Interviewer: The surface this nanobody covers spans strands, loops and one side of a helix on type II secretion system protein H from an unclassified Pseudomonas.

The target sequence is: MNTKTIKGFTLHELLISTAIVSVLAWSMGPLGQVVAKQRLQAAHSELATLISMARWQAMTNTSRVTLCPLQDHGRCQLPWSGTLTTFIDNNGNRTLDPGEEIIASIKLPSHTTLTWRGMNPTHSLHFSGNGMTFVSNGTFTLCHTNIDETRRITLNKQGRLKSESLNSTCPH

The starting nanobody is: QVQLVESGGGLVQVGGSLRLSCVVSGSTSSNGAIGWYRQAPGKRREMVADIINENAYLYAGSVKGRFTISRDNAKKTSYLQMNNVKPEDTGVYYCRLANLGAYWGQGTQVTVSS

Predicted starting complex, target first:
Amino acid sequence: MNTKTIKGFTLHELLISTAIVSVLAWSMGPLGQVVAKQRLQAAHSELATLISMARWQAMTNTSRVTLCPLQDHGRCQLPWSGTLTTFIDNNGNRTLDPGEEIIASIKLPSHTTLTWRGMNPTHSLHFSGNGMTFVSNGTFTLCHTNIDETRRITLNKQGRLKSESLNSTCPH
Amino acid sequence: QVQLVESGGGLVQVGGSLRLSCVVSGSTSSNGAIGWYRQAPGKRREMVADIINENAYLYAGSVKGRFTISRDNAKKTSYLQMNNVKPEDTGVYYCRLANLGAYWGQGTQVTVSS
Repeated sequence: MNTKTIKGFTLHELLISTAIVSVLAWSMGPLGQVVAKQRLQAAHSELATLISMARWQAMTNTSRVTLCPLQDHGRCQLPWSGTLTTFIDNNGNRTLDPGEEIIASIKLPSHTTLTWRGMNPTHSLHFSGNGMTFVSNGTFTLCHTNIDETRRITLNKQGRLKSESLNSTCPH
Repeated sequence: QVQLVESGGGLVQVGGSLRLSCVVSGSTSSNGAIGWYRQAPGKRREMVADIINENAYLYAGSVKGRFTISRDNAKKTSYLQMNNVKPEDTGVYYCRLANLGAYWGQGTQVTVSS
């Protein structure tokens, strides 16, 4: 029997390679959802911690504290995305001025959406020295584009948090 | 554990230049606001420069235009380039990282001589 070495792929090798790729592709969806849920849970916990630290620092220092998406020139600018920062805001102008100190910051993971619904201004949160907010109570809604889970953090006028999870998709 | 190690301090003549470095080590070293603070003898610590995120840089008015802060995330290092230094720039310079904690280096002395 004349056996000839074939340099290309056989049908058998193509079928096995296609099957392996298909199994890998099929199994990657559930892993992605687990990772996304873990990231959403971590982002929720970090945000709740950041808010609590802002309130605690306001009370400890008997000073105003602002939490916002802080941007260039020390200004708070929508959207509520990327890096969220809390800082001492002695004059209450919602701007990080010279001599004011950054307390903490967190970075929201990619593919997350954070919205704040409360009274104006909507670009920042204030805490007064007694731990109360200057604005009415509001709700953060945090979600991930790839999962049907929404996290809510409700902040009341006294500066206290309530967290909950909902089975809902990310709004556009 | 997060650790910050400053280097590059020393003696510099008025009008001269100096570059400070801060190496950040630990599990969350790439996240957070990184900045430089200074404390002159008998004064409170003050912000010199801060990188809040890739699009937000802050400077104290007294150093704006003379000092430049930068970061290299691959090297986990922050730099403070000090140009045209003045006697009032003398003090201990501290690197600070602020994520869900505040982390400080030990400080590096900068002395501006005439």

How do they meet?

Designer: The binder's CDR1 and CDR3 loops hydrogen-bond to target Ser105, CDR3 also reaches the helix, and CDR2 lies over target Leu70 through His73 and Ile102. Numbering is sequential along each chain. All structures and outcomes here are computed predictions, not experimental measurements.

Interviewer: Does A56Y+L100F leave binding intact?

Designer: No, it severely impairs predicted binding. Binder Ala56 originally rests against target Gln71, and Leu100 against target Glu46, Thr49, Leu50 and Ile106. The variant has no reliable placement. Either aromatic ring might crowd its site, but their effects can't be separated.

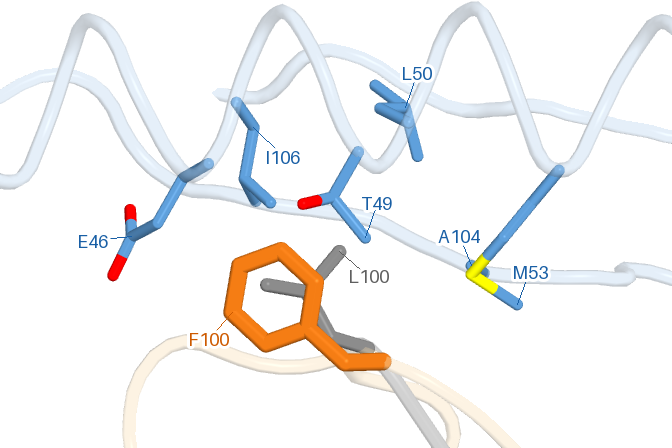
L100F is shown with the old side chain gray, the new one orange, and target residues including Thr49, Leu50 and Ile106 blue. Each close-up shows one of several predicted models, with close polar atoms joined by dashes; a bond that most other predictions lack is treated as absent in the text.

Interviewer: Tell me whether N55D makes binding better or worse.

Designer: Neither; predicted binding looks about equal. Binder Asn55 only grazes target Gln71 and Asp72, and aspartate grazes Asp72 alone, so the charge probably matters little at this fringe. Binder Ala98 gains contact with target Ala104, but the starting design stays.

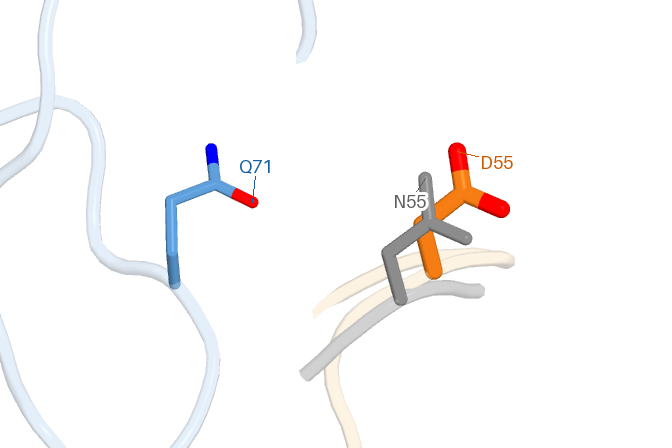
N55D is shown beside target Gln71.

Interviewer: How should N31Y rank against the starting design?

Designer: Level with it in predicted binding. Binder Asn31 brushes target Lys107, while tyrosine finds no lasting partner, so its ring appears to add nothing. Binder Asn53 also loses contact with target Thr83.

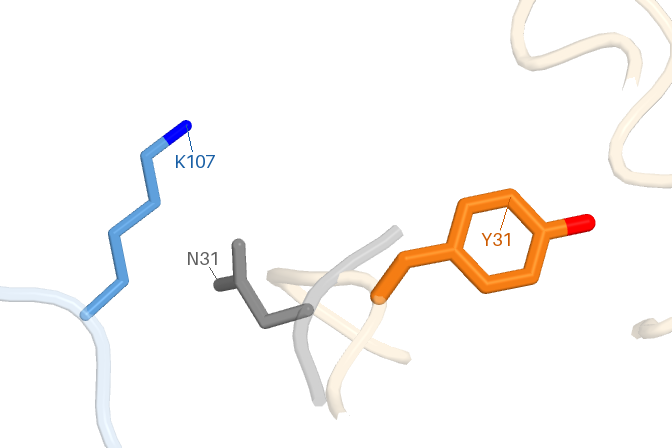
N31Y is shown with target Lys107.

Interviewer: True or false: Y57L would outperform the starting design.

Designer: False, the two are predicted to tie. Binder Tyr57 hydrogen-bonds to target Asp72 through its backbone, which may explain why the ring is dispensable. Leucine only skims Asp72, while binder Arg96 gains a salt bridge to target Glu101.

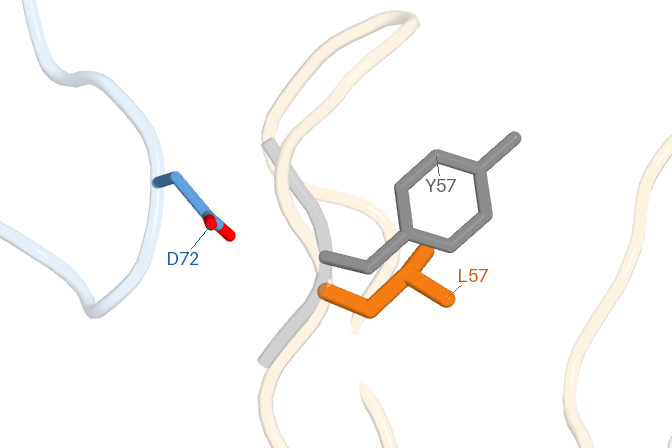
Y57L is shown beside target Asp72.

Interviewer: Does I52T leave binding intact?

Designer: No, predicted binding falls sharply. Binder Ile52 nestles against target Leu70 and Ile102, and with threonine the nanobody finds no dependable position. A smaller, polar side chain probably covers this hydrophobic patch poorly.

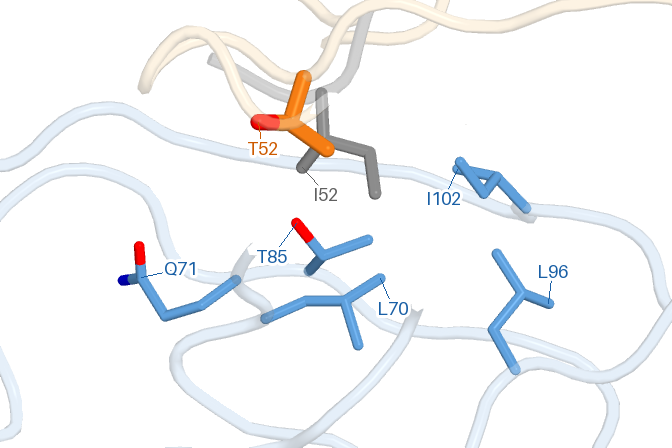
I52T is overlaid on the earlier design's pose, near target Leu70 and Ile102.

Interviewer: Is binding better or worse with D50P+L100F?

Designer: Far worse, by prediction. Binder Asp50 lightly touches target Ile102 and Leu100 meets the target helix, but the variant can't be placed with confidence. Proline might distort the backbone, or phenylalanine might fit badly. Both variants containing Phe100 fare poorly, though neither isolates it.

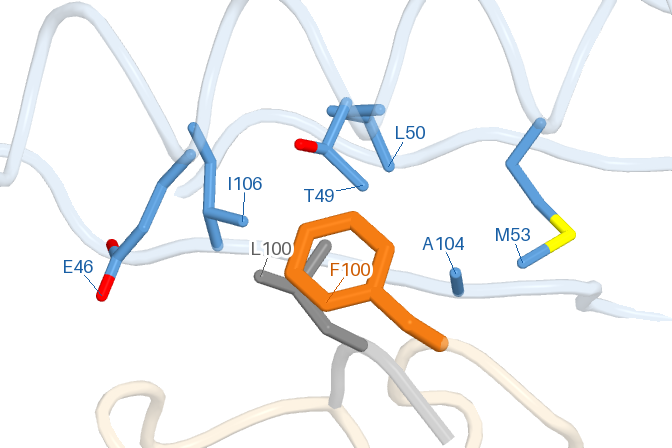
L100F is shown among target Glu46, Thr49, Leu50 and Ile106.

Interviewer: Where does L100V alone rank?

Designer: Far below the starting design in predicted binding, with no settled arrangement on the target. Valine is hydrophobic but shorter, and branches nearer the backbone. Leucine's reach and shape therefore seem important for meeting target Glu46, Thr49, Leu50 and Ile106 together.

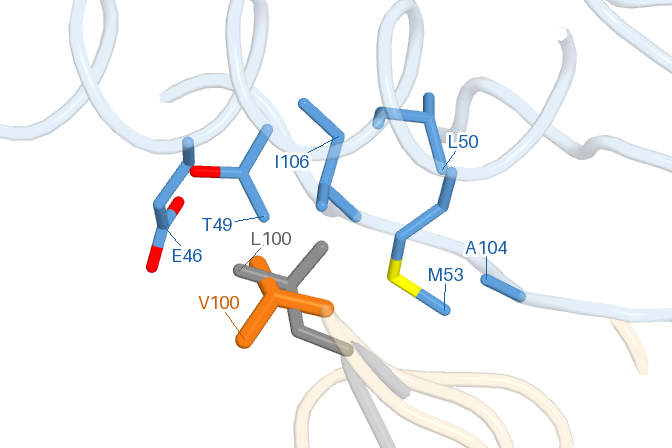
L100V is shown with target Glu46, Thr49, Leu50 and Ile106.

Interviewer: True or false: G32Q would beat the starting design.

Designer: False, it is expected to underperform. Binder Gly32 makes faint contact with target Ser105, and glutamine leaves the docking uncertain. There may be little room for a side chain, or the loop may need glycine's flexibility.

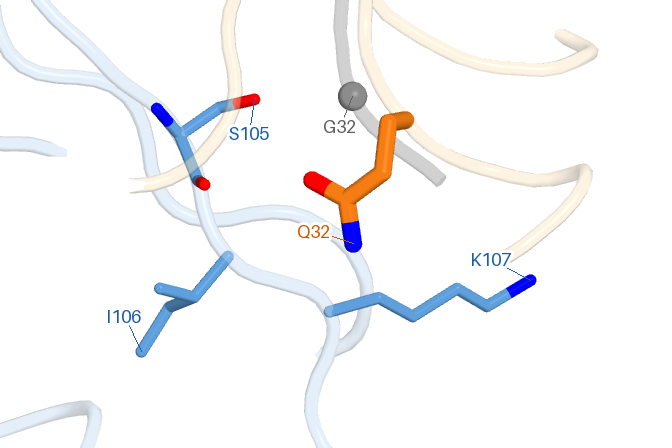
G32Q is shown near target Ser105, Ile106 and Lys107.

Interviewer: Does binding survive I52L+R96G intact?

Designer: No, modelled binding is much poorer. Binder Ile52 and, marginally, Arg96 both touch target Ile102 beforehand; afterwards no convincing complex emerges. Leucine alters the branching beside target Leu70, while glycine removes a charged side chain and loosens the backbone. Either could be responsible.

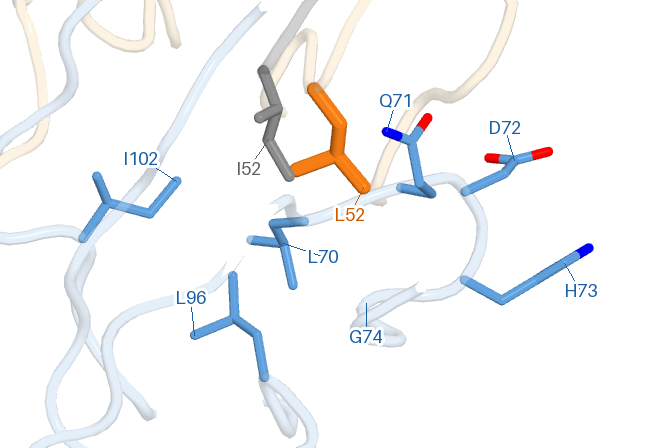
I52L is superimposed on the earlier design's pose, near target Leu70, Leu96 and Ile102.

Interviewer: Tell me whether I52M+N99P binds better or worse.

Designer: Much worse in the prediction, with no trustworthy placement. Flexible methionine may fit target Leu70 and Ile102 less snugly than isoleucine. Binder Asn99 shares a backbone hydrogen bond with target Ser105, which proline, rigid and lacking an amide hydrogen, could disrupt. The individual effects remain unresolved.

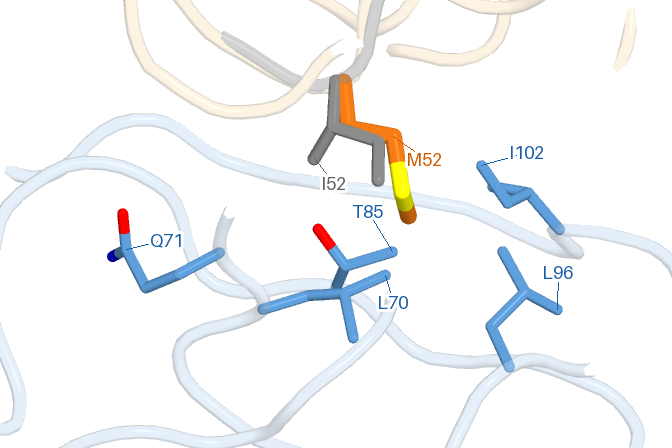
I52M is laid onto the earlier design's pose, beside target Leu70, Thr85 and Ile102.

Interviewer: How should D50Y rank against the starting design?

Designer: Far above it in predicted binding, making this the best design so far. Where aspartate hardly reaches target Ile102, binder Tyr50 presses against it, and an aromatic ring plausibly suits that hydrocarbon better than a charge does.

Binder Arg96 also gains a salt bridge to target Glu101 and a hydrogen bond to the backbone of target Ile103. Backbone pairing with target Ser105 shifts from binder Asn99 to Ala98, and binder Asn53 loses its packing against target Thr83.

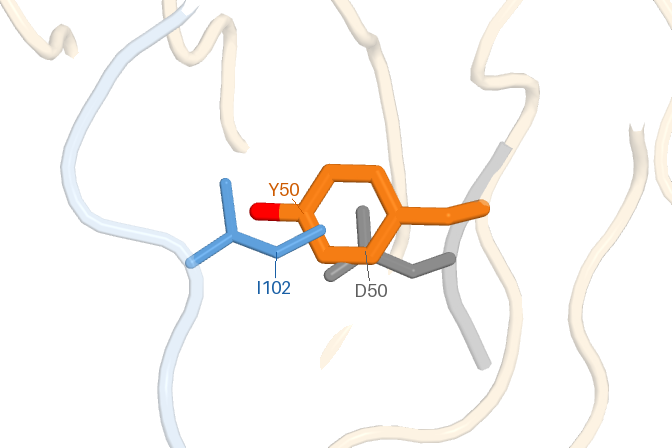
D50Y is shown beside target Ile102.

Interviewer: True or false: adding N31D would outperform that Tyr50 design.

Designer: False, the prediction is a tie, so Asn31 stays. In this background, both asparagine and aspartate lie against target Lys107. Opposite charges might seem attractive, but no salt bridge appears.

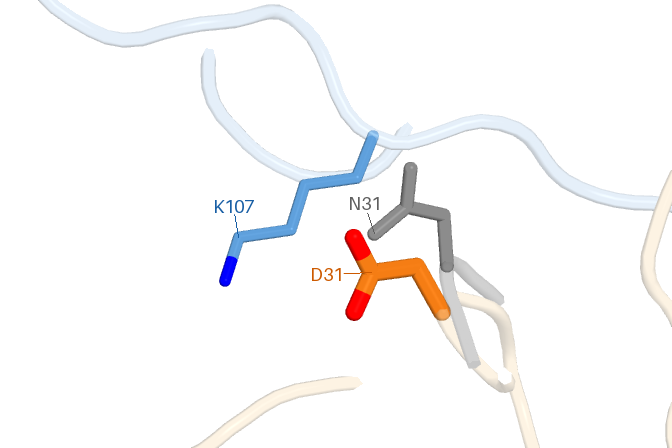
N31D is shown beside target Lys107.

Interviewer: Does Y50M+L100V leave binding intact?

Designer: No, it greatly weakens predicted binding relative to the best design so far. Binder Met50 still contacts target Ile102, though without a ring. Binder Val100 keeps target Thr49 and Met53 but loses Glu46, Leu50 and Ile106. That fits the earlier L100V result, although methionine may contribute too.

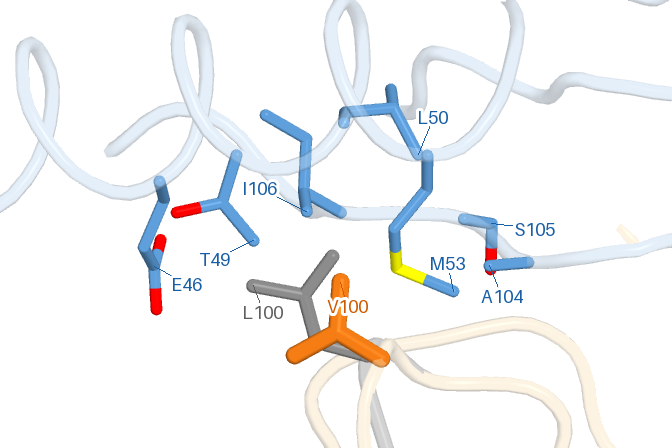
L100V is shown among target Glu46, Thr49, Leu50, Met53 and Ile106.

Interviewer: Does N53E leave the Tyr50 design binding better or worse?

Designer: Better, as modelled, and it carries forward. Binder Asn53 only skirts target Leu70, Gln71 and Thr83. Glutamate lies against Thr83 and hydrogen-bonds to its side chain and backbone, as well as to Gln71. Its extra length probably brings those polar partners within reach.

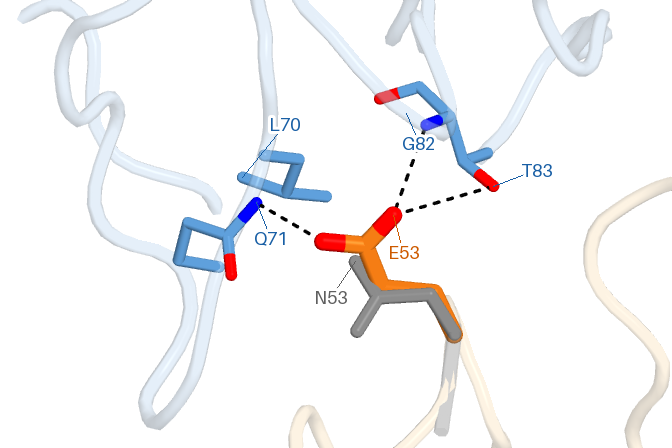
N53E is shown with target Leu70, Gln71, Gly82 and Thr83.

Interviewer: How does A33V+Y57V rank against the best design so far, with Tyr50 and Glu53?

Designer: Above it in predicted binding, and both changes are kept. Binder Val33 retains alanine's backbone hydrogen bond to target Ser105 and adds packing against Ile102 and Ser105. Binder Val57 preserves tyrosine's backbone bonds to target Asp72 and His73.

Elsewhere, binder Tyr50 gains contact with target Leu96 and a hydrogen bond to the backbone of target Glu100. Binder Ala56 meets target Asp72, while Glu53 loses its bond to target Gln71. Fuller packing around Ile102 is a plausible explanation, but neither valine can take the credit alone.

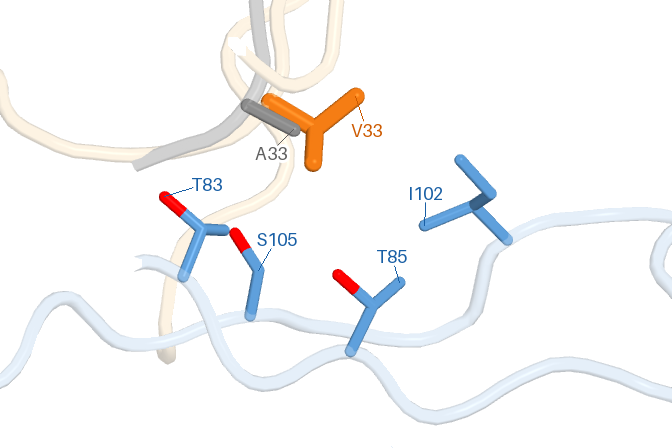
A33V is shown among target Thr83, Thr85, Ile102 and Ser105.

Interviewer: Which design is best overall?

Designer: The one carrying A33V+D50Y+N53E+Y57V. It is predicted to bind far better than the start, with a confidently modelled interface.

Its sequence is: QVQLVESGGGLVQVGGSLRLSCVVSGSTSSNGVIGWYRQAPGKRREMVAYIIEENAVLYAGSVKGRFTISRDNAKKTSYLQMNNVKPEDTGVYYCRLANLGAYWGQGTQVTVSS

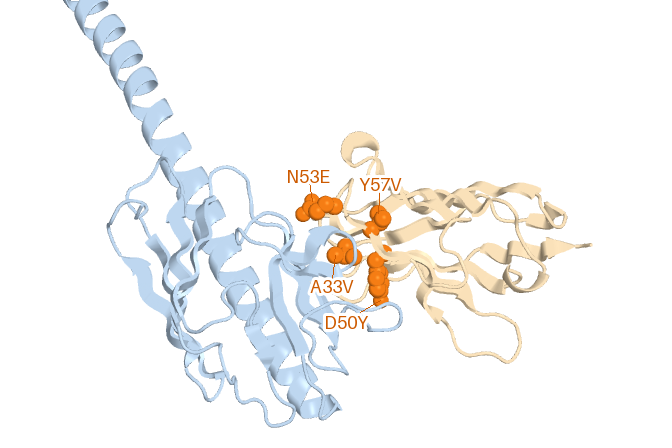
The whole final complex shows the target in pale blue and the binder in pale orange, with side chains that differ from the start as orange spheres.

Interviewer: What does this target want from a binder?

Designer: The predictions favor well-fitted hydrophobic cover in two places. Around target Ile102, Leu96 and Leu70, that means an aromatic tyrosine at binder position 50 and isoleucine at 52, with Leu58 alongside. Against the target helix and Ile106, it means leucine at 100.

They also favor glutamate at binder position 53, reaching target Thr83, and valines at 33 and 57, supported only as a pair. Backbone hydrogen bonds tie binder Val33 and Ala98 to target Ser105, and binder Val57 to target Asp72 and His73, while binder Arg96 bonds to the target backbone at Ile102 and Ile103.

The changes at binder positions 31 and 55 make little predicted difference. The predictions argue against small, polar threonine at 52, shorter valine at 100 and glutamine in place of Gly32. Prolines at 50 or 99, leucine or methionine at 52, Met50, Tyr56, Gly96 and Phe100 also warrant caution, though each appears only alongside another change.